# Fitting a minibinder to a NusG-like domain

How can a small protein cover an oily patch that has charges all around it? On our target, a NusG-like N-terminal domain-containing protein from Bacteroidaceae, Phe109 and Leu113 lie among the acids Glu37, Asp106, Asp112 and Glu137, with Lys102 nearby. Burying the patch is favorable, but stripping water from its charged neighbors has a price.

Target sequence: MSETQKYWFAARTLSKQEFAVQKRIEKLNLEGKMDVECYLPTCTIVTQLKYRRKRSVVPVARGLIFIHATKQSACDIPNIYGVQVFYMKDLSTHSMLVVPDKQMQDFMFVMDLNPEGVSFDNEPLTIGKKVTVVKGEFSGIEGEIATVANKTYVVIRITGVLVASIKVPKSYLKIIED

That is the surface our 64-residue binder must meet.

Starting binder: QRNYARKILDKFAGPDGFDELFKSREQKVLFVRRFSKAVQANPELSDEEIDALYFEVLAEVKSQ

A model of the two together, with the target as the first chain:
């Protein structure tokens, strides 16, 4: 792992502290103490109240945040600045879990473009062939094809962290080789 | 209330205009990312202010 290269690290926070952690990291950036990006995936939930609907922005997964930083900067967040983040480990490498840049960029893209179209599943879908989307609003993303009940999905799998799927017409997909 | 990039792009660019706004996929991805971050950072904005933010971010991204 290069000392100067930035990587996407998957990290845990305490439950209900996801936004507080995000804000603390952003404040460190504004103060010039760090130059890191954090990504907190959120969705909107609608609660039916007696006389109105309330819309709330909540994390899609409890205690999950992603940090784009050099390894040293990522370690400084809890060790120097006392921000409570706990980095996930990659069991195969015995080091901090790094999300490949393409998977992370595609995940953020679909979440930023149309979060309502993204489904999260705690159980992994079956591994399908690798595909790229060549048409439509999600053109350019890569993932695994999955078919459930005659509907076609593209699955972005961040191994050990999450599985995000979007519905895409089969005709919009192109098989890619490993 | 959330206003994500696809909803606003549909309002102003229409279904055929989304990809034509950008000279590359990289520019499209940058716009979507920056617009989403700006909306999330300003949860109190009105629909009209979000519309203005769309054009501001679009102009900023296209100038790069």
């Amino acid at each position: 792992m290069s000392e100067t290269q930035k990587y996407w690290f998957a990290a845990r926070t305490l439950s209900k502290q996801e936004f507080a952690v995000q804000k603390r990291i952003e404040k460190l950036n504004l103060e010039g103490k760090m130059d890191v990006e954090c990504y907190l995936p959120t969705c909107t939930i609608v609660t039916q109240l007696k006389y109105r609907r309330k819309r709330s922005v909540v994390p899609v997964a409890r205690g999950l945040i992603f940090i784009h930083a050099t390894k040293q900067s990522a370690c400084d967040i809890p060790n120097i600045y006392g921000v409570q983040v706990f980095y996930m480990k990659d069991l195969s490498t015995h080091s901090m879990l790094v999300v490949p840049d393409k998977q992370m960029q595609d995940f953020m893209f679909v979440m930023d473009l149309n979060p309502e179209g993204v489904s999260f599943d705690n159980e992994p879908l079956t591994i399908g062939k690798k595909v790229t989307v060549v048409k439509g609003e999600f053109s350019g993303i890569e993932g695994e094809i999955a078919t459930v009940a005659n509907k076609t999905y593209v699955v972005i799998r961040i191994t050990g962290v999450l599985v995000a799927s979007i519905k895409v017409p089969k005709s919009y997909l192109k098989i890619i080789e490993d | 209330q959330r206003n994500y990039a696809r909803k606003i792009l549909d309002k102003f660019a229409g279904p055929d205009g989304f990809d034509e706004l950008f000279k590359s996929r990289e520019q499209k991805v940058l716009f979507v990312r920056r617009f989403s971050k700006a909306v999330q950072a300003n949860p109190e904005l009105s629909d009209e202010e979000i519309d203005a933010l769309y054009f501001e971010v679009l102009a900023e991204v296209k100038s790069q």

The binder reaches the site mainly through its N-terminal stretch and third helix. Every structure and binding outcome here is computed, and nothing is measured. Each mutant is made from, and compared with, the best design so far, the incumbent.

## Y4W/D19Y/R25S/S36Y

Would Y4W/D19Y/R25S/S36Y be a stronger or a weaker candidate?

Result: Weaker, the prediction suggests. In the incumbent, binder Tyr4 rests on target residues 114–116, Arg25 pairs with target Asp106, and Ser36 hydrogen-bonds to target Asp112, while Asp19 is peripheral. The mutant cannot be placed reliably, and no single mutation can be blamed.

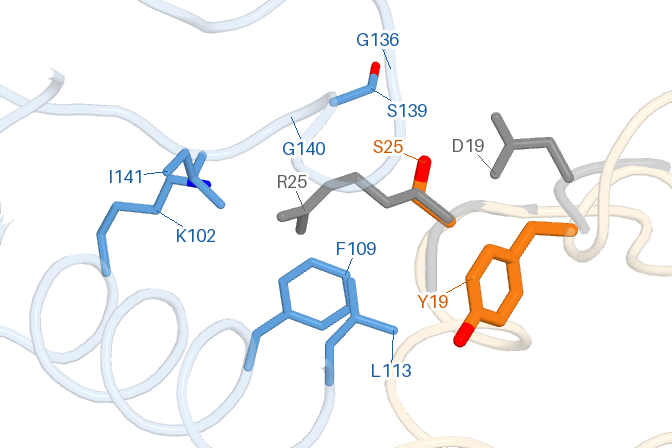
R25S and D19Y laid onto the incumbent's pose near target Phe109 and Gly136, with old side chains gray, new ones orange and target residues blue. Dashes in these pictures mark polar contacts in a single prediction; only those that persist from model to model count as bonds in the text.

## R33D

How does R33D change binding?

Result: It erodes predicted binding. Binder Arg33, on helix 3, forms a salt bridge with target Glu37 and leans on Met108. No dependable pose emerges with aspartate, which plausibly repels the acid that arginine attracts.

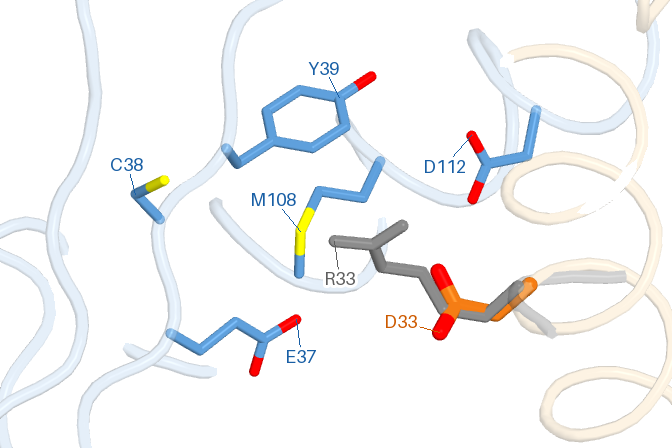
R33D laid onto the incumbent's pose, beside target Glu37, Met108 and Asp112.

## R2F/F18L/R25M/V32K

What does R2F/F18L/R25M/V32K do to binding?

Result: It weakens modelled binding, so the starting design stays. The mutations remove the binder arginines paired with target Glu116 and Asp106, shrink a side chain touching target Leu113, and put a charge where Val32 meets the oily patch. Any of these could hurt, and the pose is too uncertain to say which.

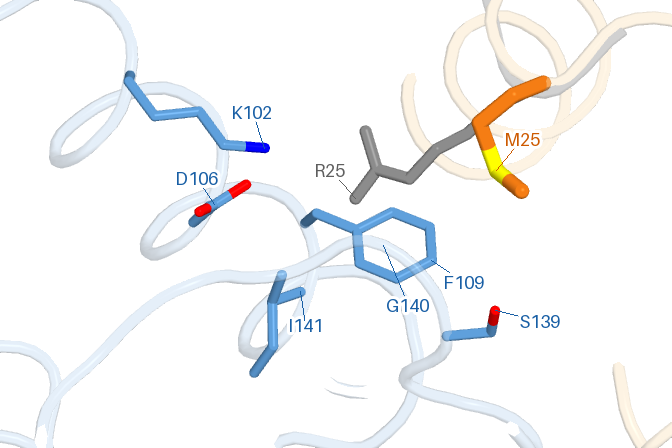
R25M laid onto the incumbent's pose, near target Lys102, Asp106 and Phe109.

## R6L

Is R6L a stronger or a weaker candidate?

Result: Stronger, by prediction, and it becomes the incumbent. On binder helix 1, Leu6 gives up arginine's salt bridge to target Glu137, keeps the backbone hydrogen bond and packing with Leu113, and adds contact with Asn114. Binder Ala5 gains a backbone hydrogen bond to target Asp112. A compact nonpolar side chain may let this stretch settle more snugly.

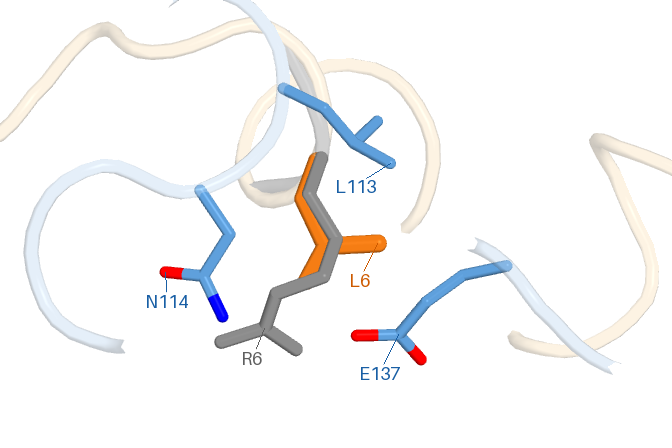
R6L beside target Leu113, Asn114 and Glu137.

## D19N

Briefly, how does D19N change binding?

Result: It erodes computed binding. Asp19, on binder helix 2, has no lasting target contact, whereas Asn19 hydrogen-bonds to the backbone of target Gly136. Meanwhile binder Tyr4 loses packing with target Asn114 and a hydrogen bond to Glu116. Distant losses may outweigh the gains.

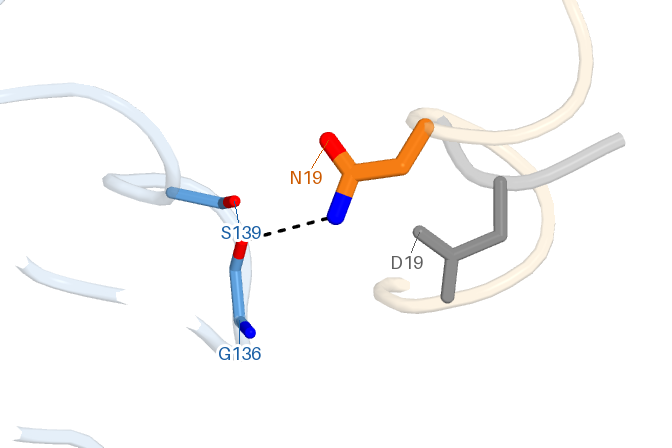
D19N beside target Gly136 and Ser139.

## Q1M

What does Q1M do to binding?

Result: It is predicted to weaken binding. Either residue at the binder's tip makes a backbone hydrogen bond to target Thr44, so the local contact explains little. The binder shifts, however, and its Tyr4 loses packing against target Asn114 and Pro115.

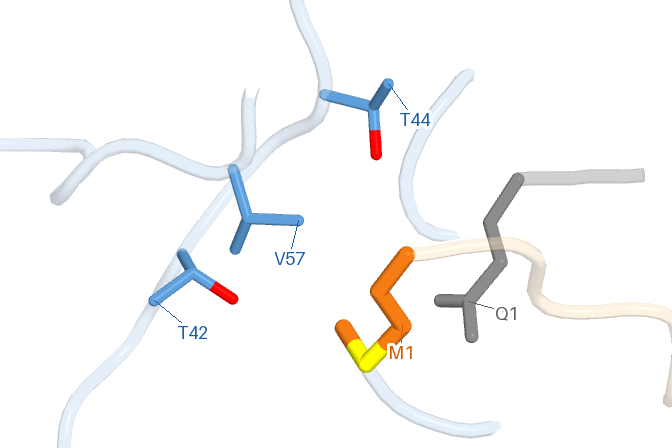
Q1M near target Thr42, Thr44 and Val57, with the old binder laid onto the new pose.

## R33H

Would R33H make a stronger or a weaker candidate?

Result: Weaker, the model suggests. Binder Arg33 now bridges target Glu37 and Asp112 and lies against Tyr39 and Met108. Histidine, shorter and mostly neutral, reaches only Asp112, and the pose moves. This incumbent seems to depend on arginine's reach and charge.

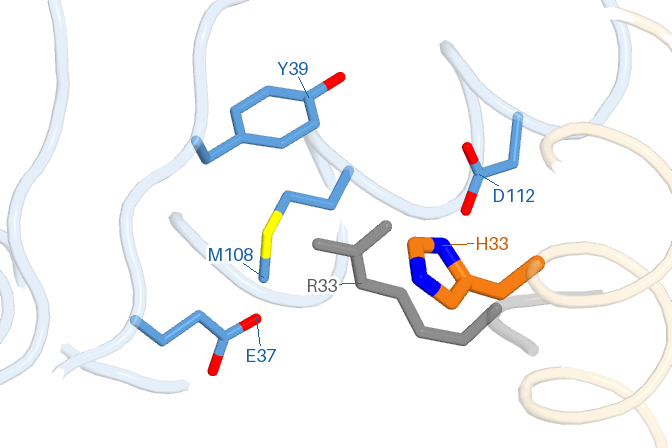
R33H among target Glu37, Tyr39, Met108 and Asp112.

## Y4K/R25F/R33Y/S36V

In short, how does Y4K/R25F/R33Y/S36V change binding?

Result: It sharply erodes predicted binding. All four original binder residues make polar contacts with the target: Tyr4 with Asn114 and Glu116, Arg25 with Ser139, Arg33 with Glu37 and Asp112, and Ser36 with Asp112. Replacing them together leaves no trustworthy pose and no way to apportion the damage.

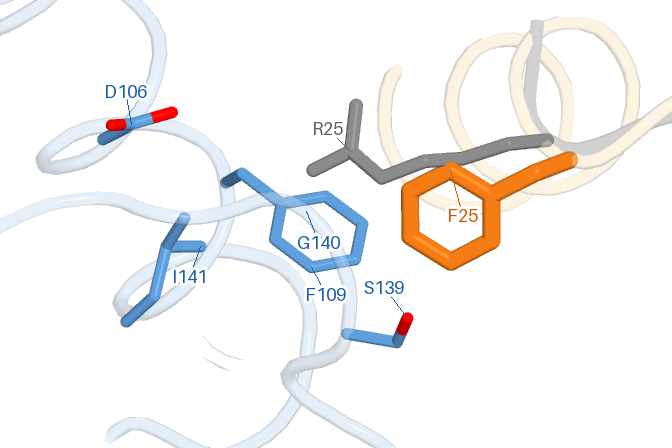
R25F laid onto the incumbent's pose, near target Asp106, Phe109 and Ile141.

## R25Y

What does R25Y do to binding?

Result: It greatly strengthens predicted binding and joins Leu6 in the incumbent. Arg25, on binder helix 3, hydrogen-bonds to the backbone of target Ser139 but sits near the like charge of Lys102. Tyr25 nestles against target Gln105, Phe109, Gly140 and Ile141 and hydrogen-bonds to Asp106. The gain probably combines relieved repulsion, ring packing and a well-placed hydroxyl. Serine, methionine and phenylalanine appear here only alongside other mutations, so they cannot separate these effects.

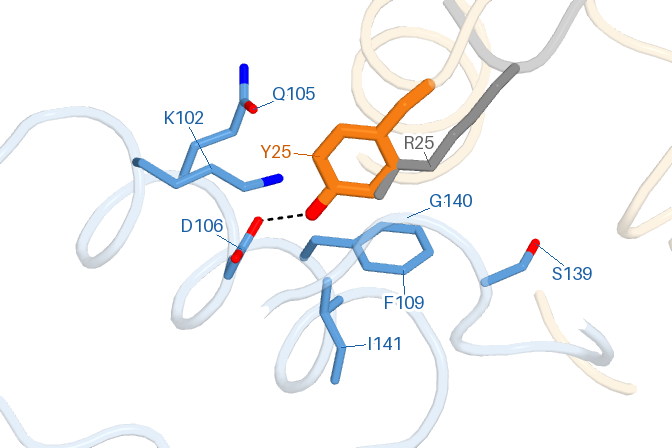
R25Y among target Lys102, Gln105, Asp106, Phe109 and Ile141.

## N3L/L6Y/F18L/K28Y

Is N3L/L6Y/F18L/K28Y a stronger or a weaker candidate?

Result: Much weaker, by prediction. Binder Leu3 loses asparagine's hydrogen bond to target Asn114, and Leu18 loses phenylalanine's contacts with the target loop at Gly136–Ser139. Binder Tyr6 and Tyr28 still touch target Leu113 and Phe109 respectively, but in a shifted pose. Lost contacts and added bulk may both contribute.

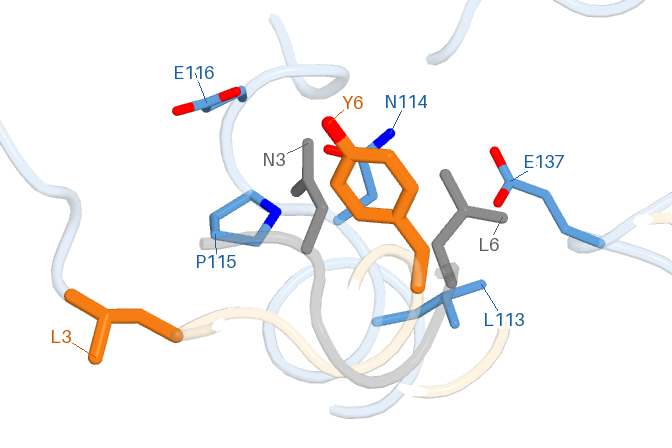
L6Y and N3L near target Leu113, Asn114 and Pro115.

## Q1D/L9I/P15R/D19N

Put simply, how does Q1D/L9I/P15R/D19N change binding?

Result: It boosts modelled binding, and all four mutations carry forward. In a binder loop, Arg15 forms a salt bridge with target Glu137, where proline makes no stable contact. Binder Asn19 keeps the hydrogen bond that Asp19 now makes to target Gly136, while Asp1 and Ile9 only graze the target. Arg15 is a tempting explanation, but no mutant isolates it. Notice that D19N, unfavorable alone earlier, may simply be riding along.

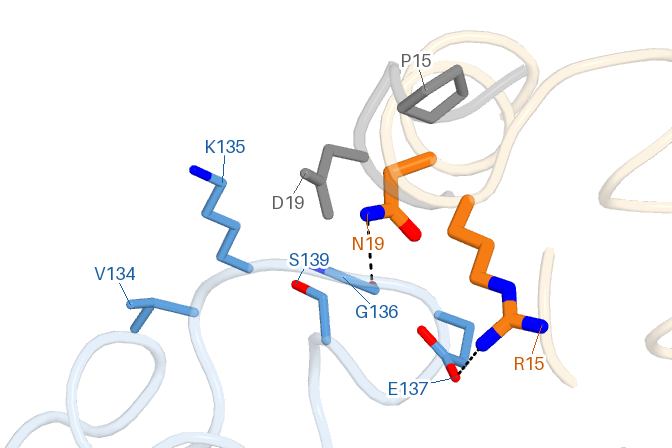
D19N and P15R beside target Lys135, Gly136 and Glu137.

## V29R

What does V29R do to binding?

Result: It greatly weakens computed binding. Val29, on binder helix 3, fits against target Gln105 and Phe109. Arginine gains a salt bridge to target Asp106 but approaches Lys102. The binder moves, breaking Leu6's backbone bond to target Leu113 and Arg15's bridge to target Glu137. A long cation seems a poor fit here.

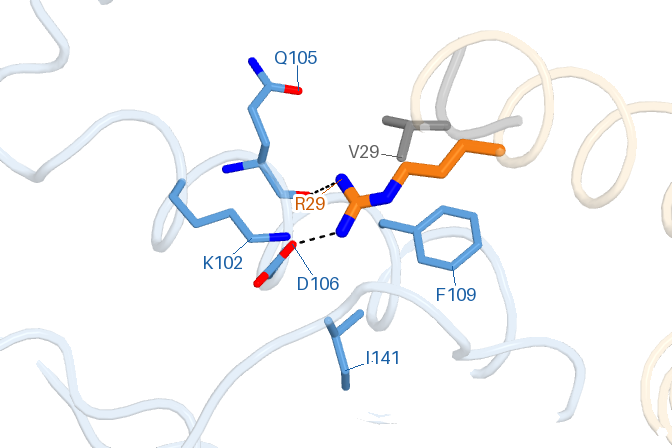
V29R among target Lys102, Gln105, Asp106 and Phe109.

## E26I

Would E26I be a stronger or a weaker candidate?

Result: Far weaker, the prediction suggests. Glu26, on binder helix 3, only brushes target Gln105, yet the mutant has no reliable pose. The contacts do not explain so large a loss.

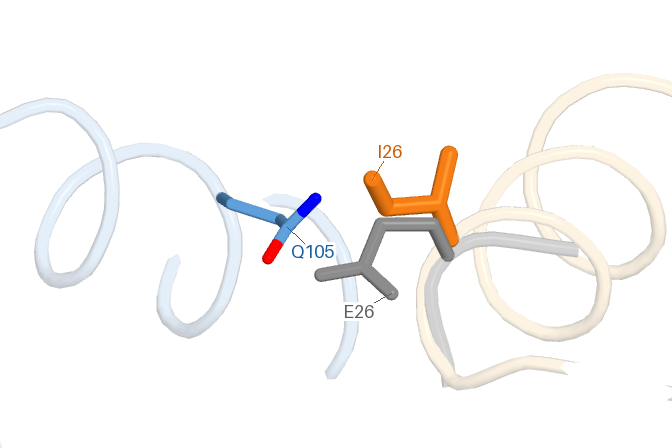
E26I laid onto the incumbent's pose, beside target Gln105.

## R33H in the current incumbent

How does R33H change binding this time?

Result: It leaves predicted binding about as is, and the incumbent stays. Binder His33 trades salt bridges with target Glu37 and Asp112 for a hydrogen bond to Asp112. Perhaps the mutations acquired since the earlier R33H mutant make those bridges less necessary.

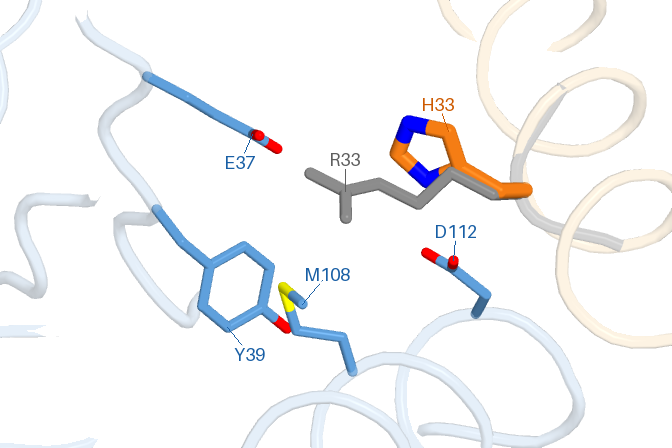
R33H near target Glu37, Tyr39, Met108 and Asp112.

## V32A

What does V32A do to binding?

Result: Nothing notable; modelled binding holds steady, and valine stays. Binder Val32 touches target Phe109, Asp112 and Leu113, whereas alanine reaches only Phe109. Binder Phe18 gains contact with target Leu113, which may compensate.

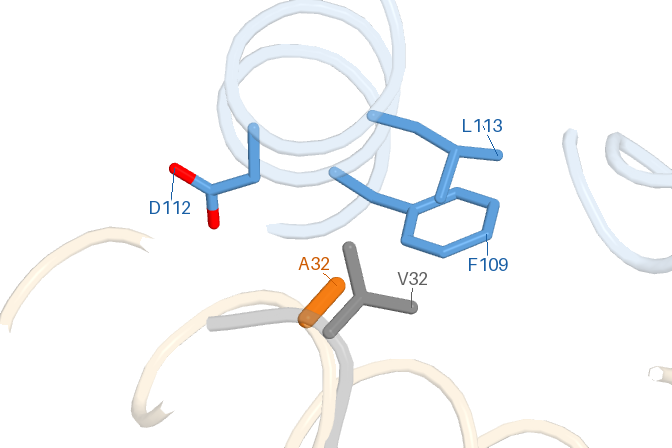
V32A beside target Phe109, Asp112 and Leu113.

## What this target asks of a binder

The best design carries Q1D/R6L/L9I/P15R/D19N/R25Y. It is predicted to bind far better than the start, with a confidently modelled interface.

Final binder: DRNYALKIIDKFAGRDGFNELFKSYEQKVLFVRRFSKAVQANPELSDEEIDALYFEVLAEVKSQ

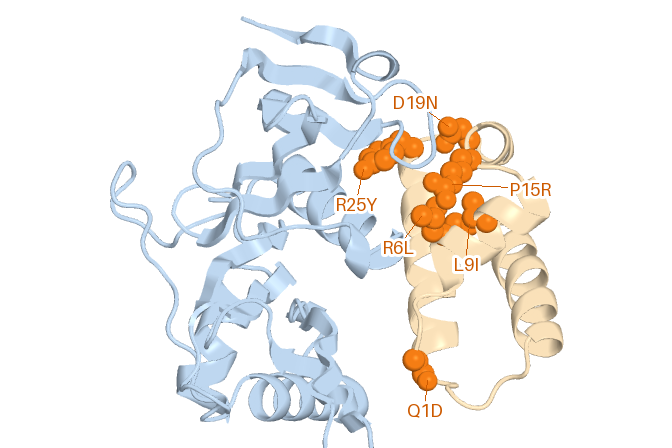
The final complex, with the target pale blue, the binder pale orange and side chains that differ from the start as orange spheres.

The predictions favor covering the target's Phe109 and Leu113 with nonpolar surface. The clearest preferences are tyrosine at binder position 25, which also hydrogen-bonds to target Asp106, and leucine at 6, whose backbone bonds to target Leu113. Small hydrophobic residues complete the cover: valine at 29, and valine or alanine at 32.

Around the rim, the favored design is polar. Binder Arg15, Asn19 and Lys28 engage the target's Gly136–Ser139 loop, while binder Arg33 and Ser36 meet target Asp112. Arg33 also pairs with target Glu37, and histidine matches it only in the later background.

The predictions disfavor aspartate at binder position 33, arginine at 29, isoleucine at 26 and methionine at 1. They also favor judging the whole interface, since a new hydrogen bond or salt bridge can come with losses elsewhere.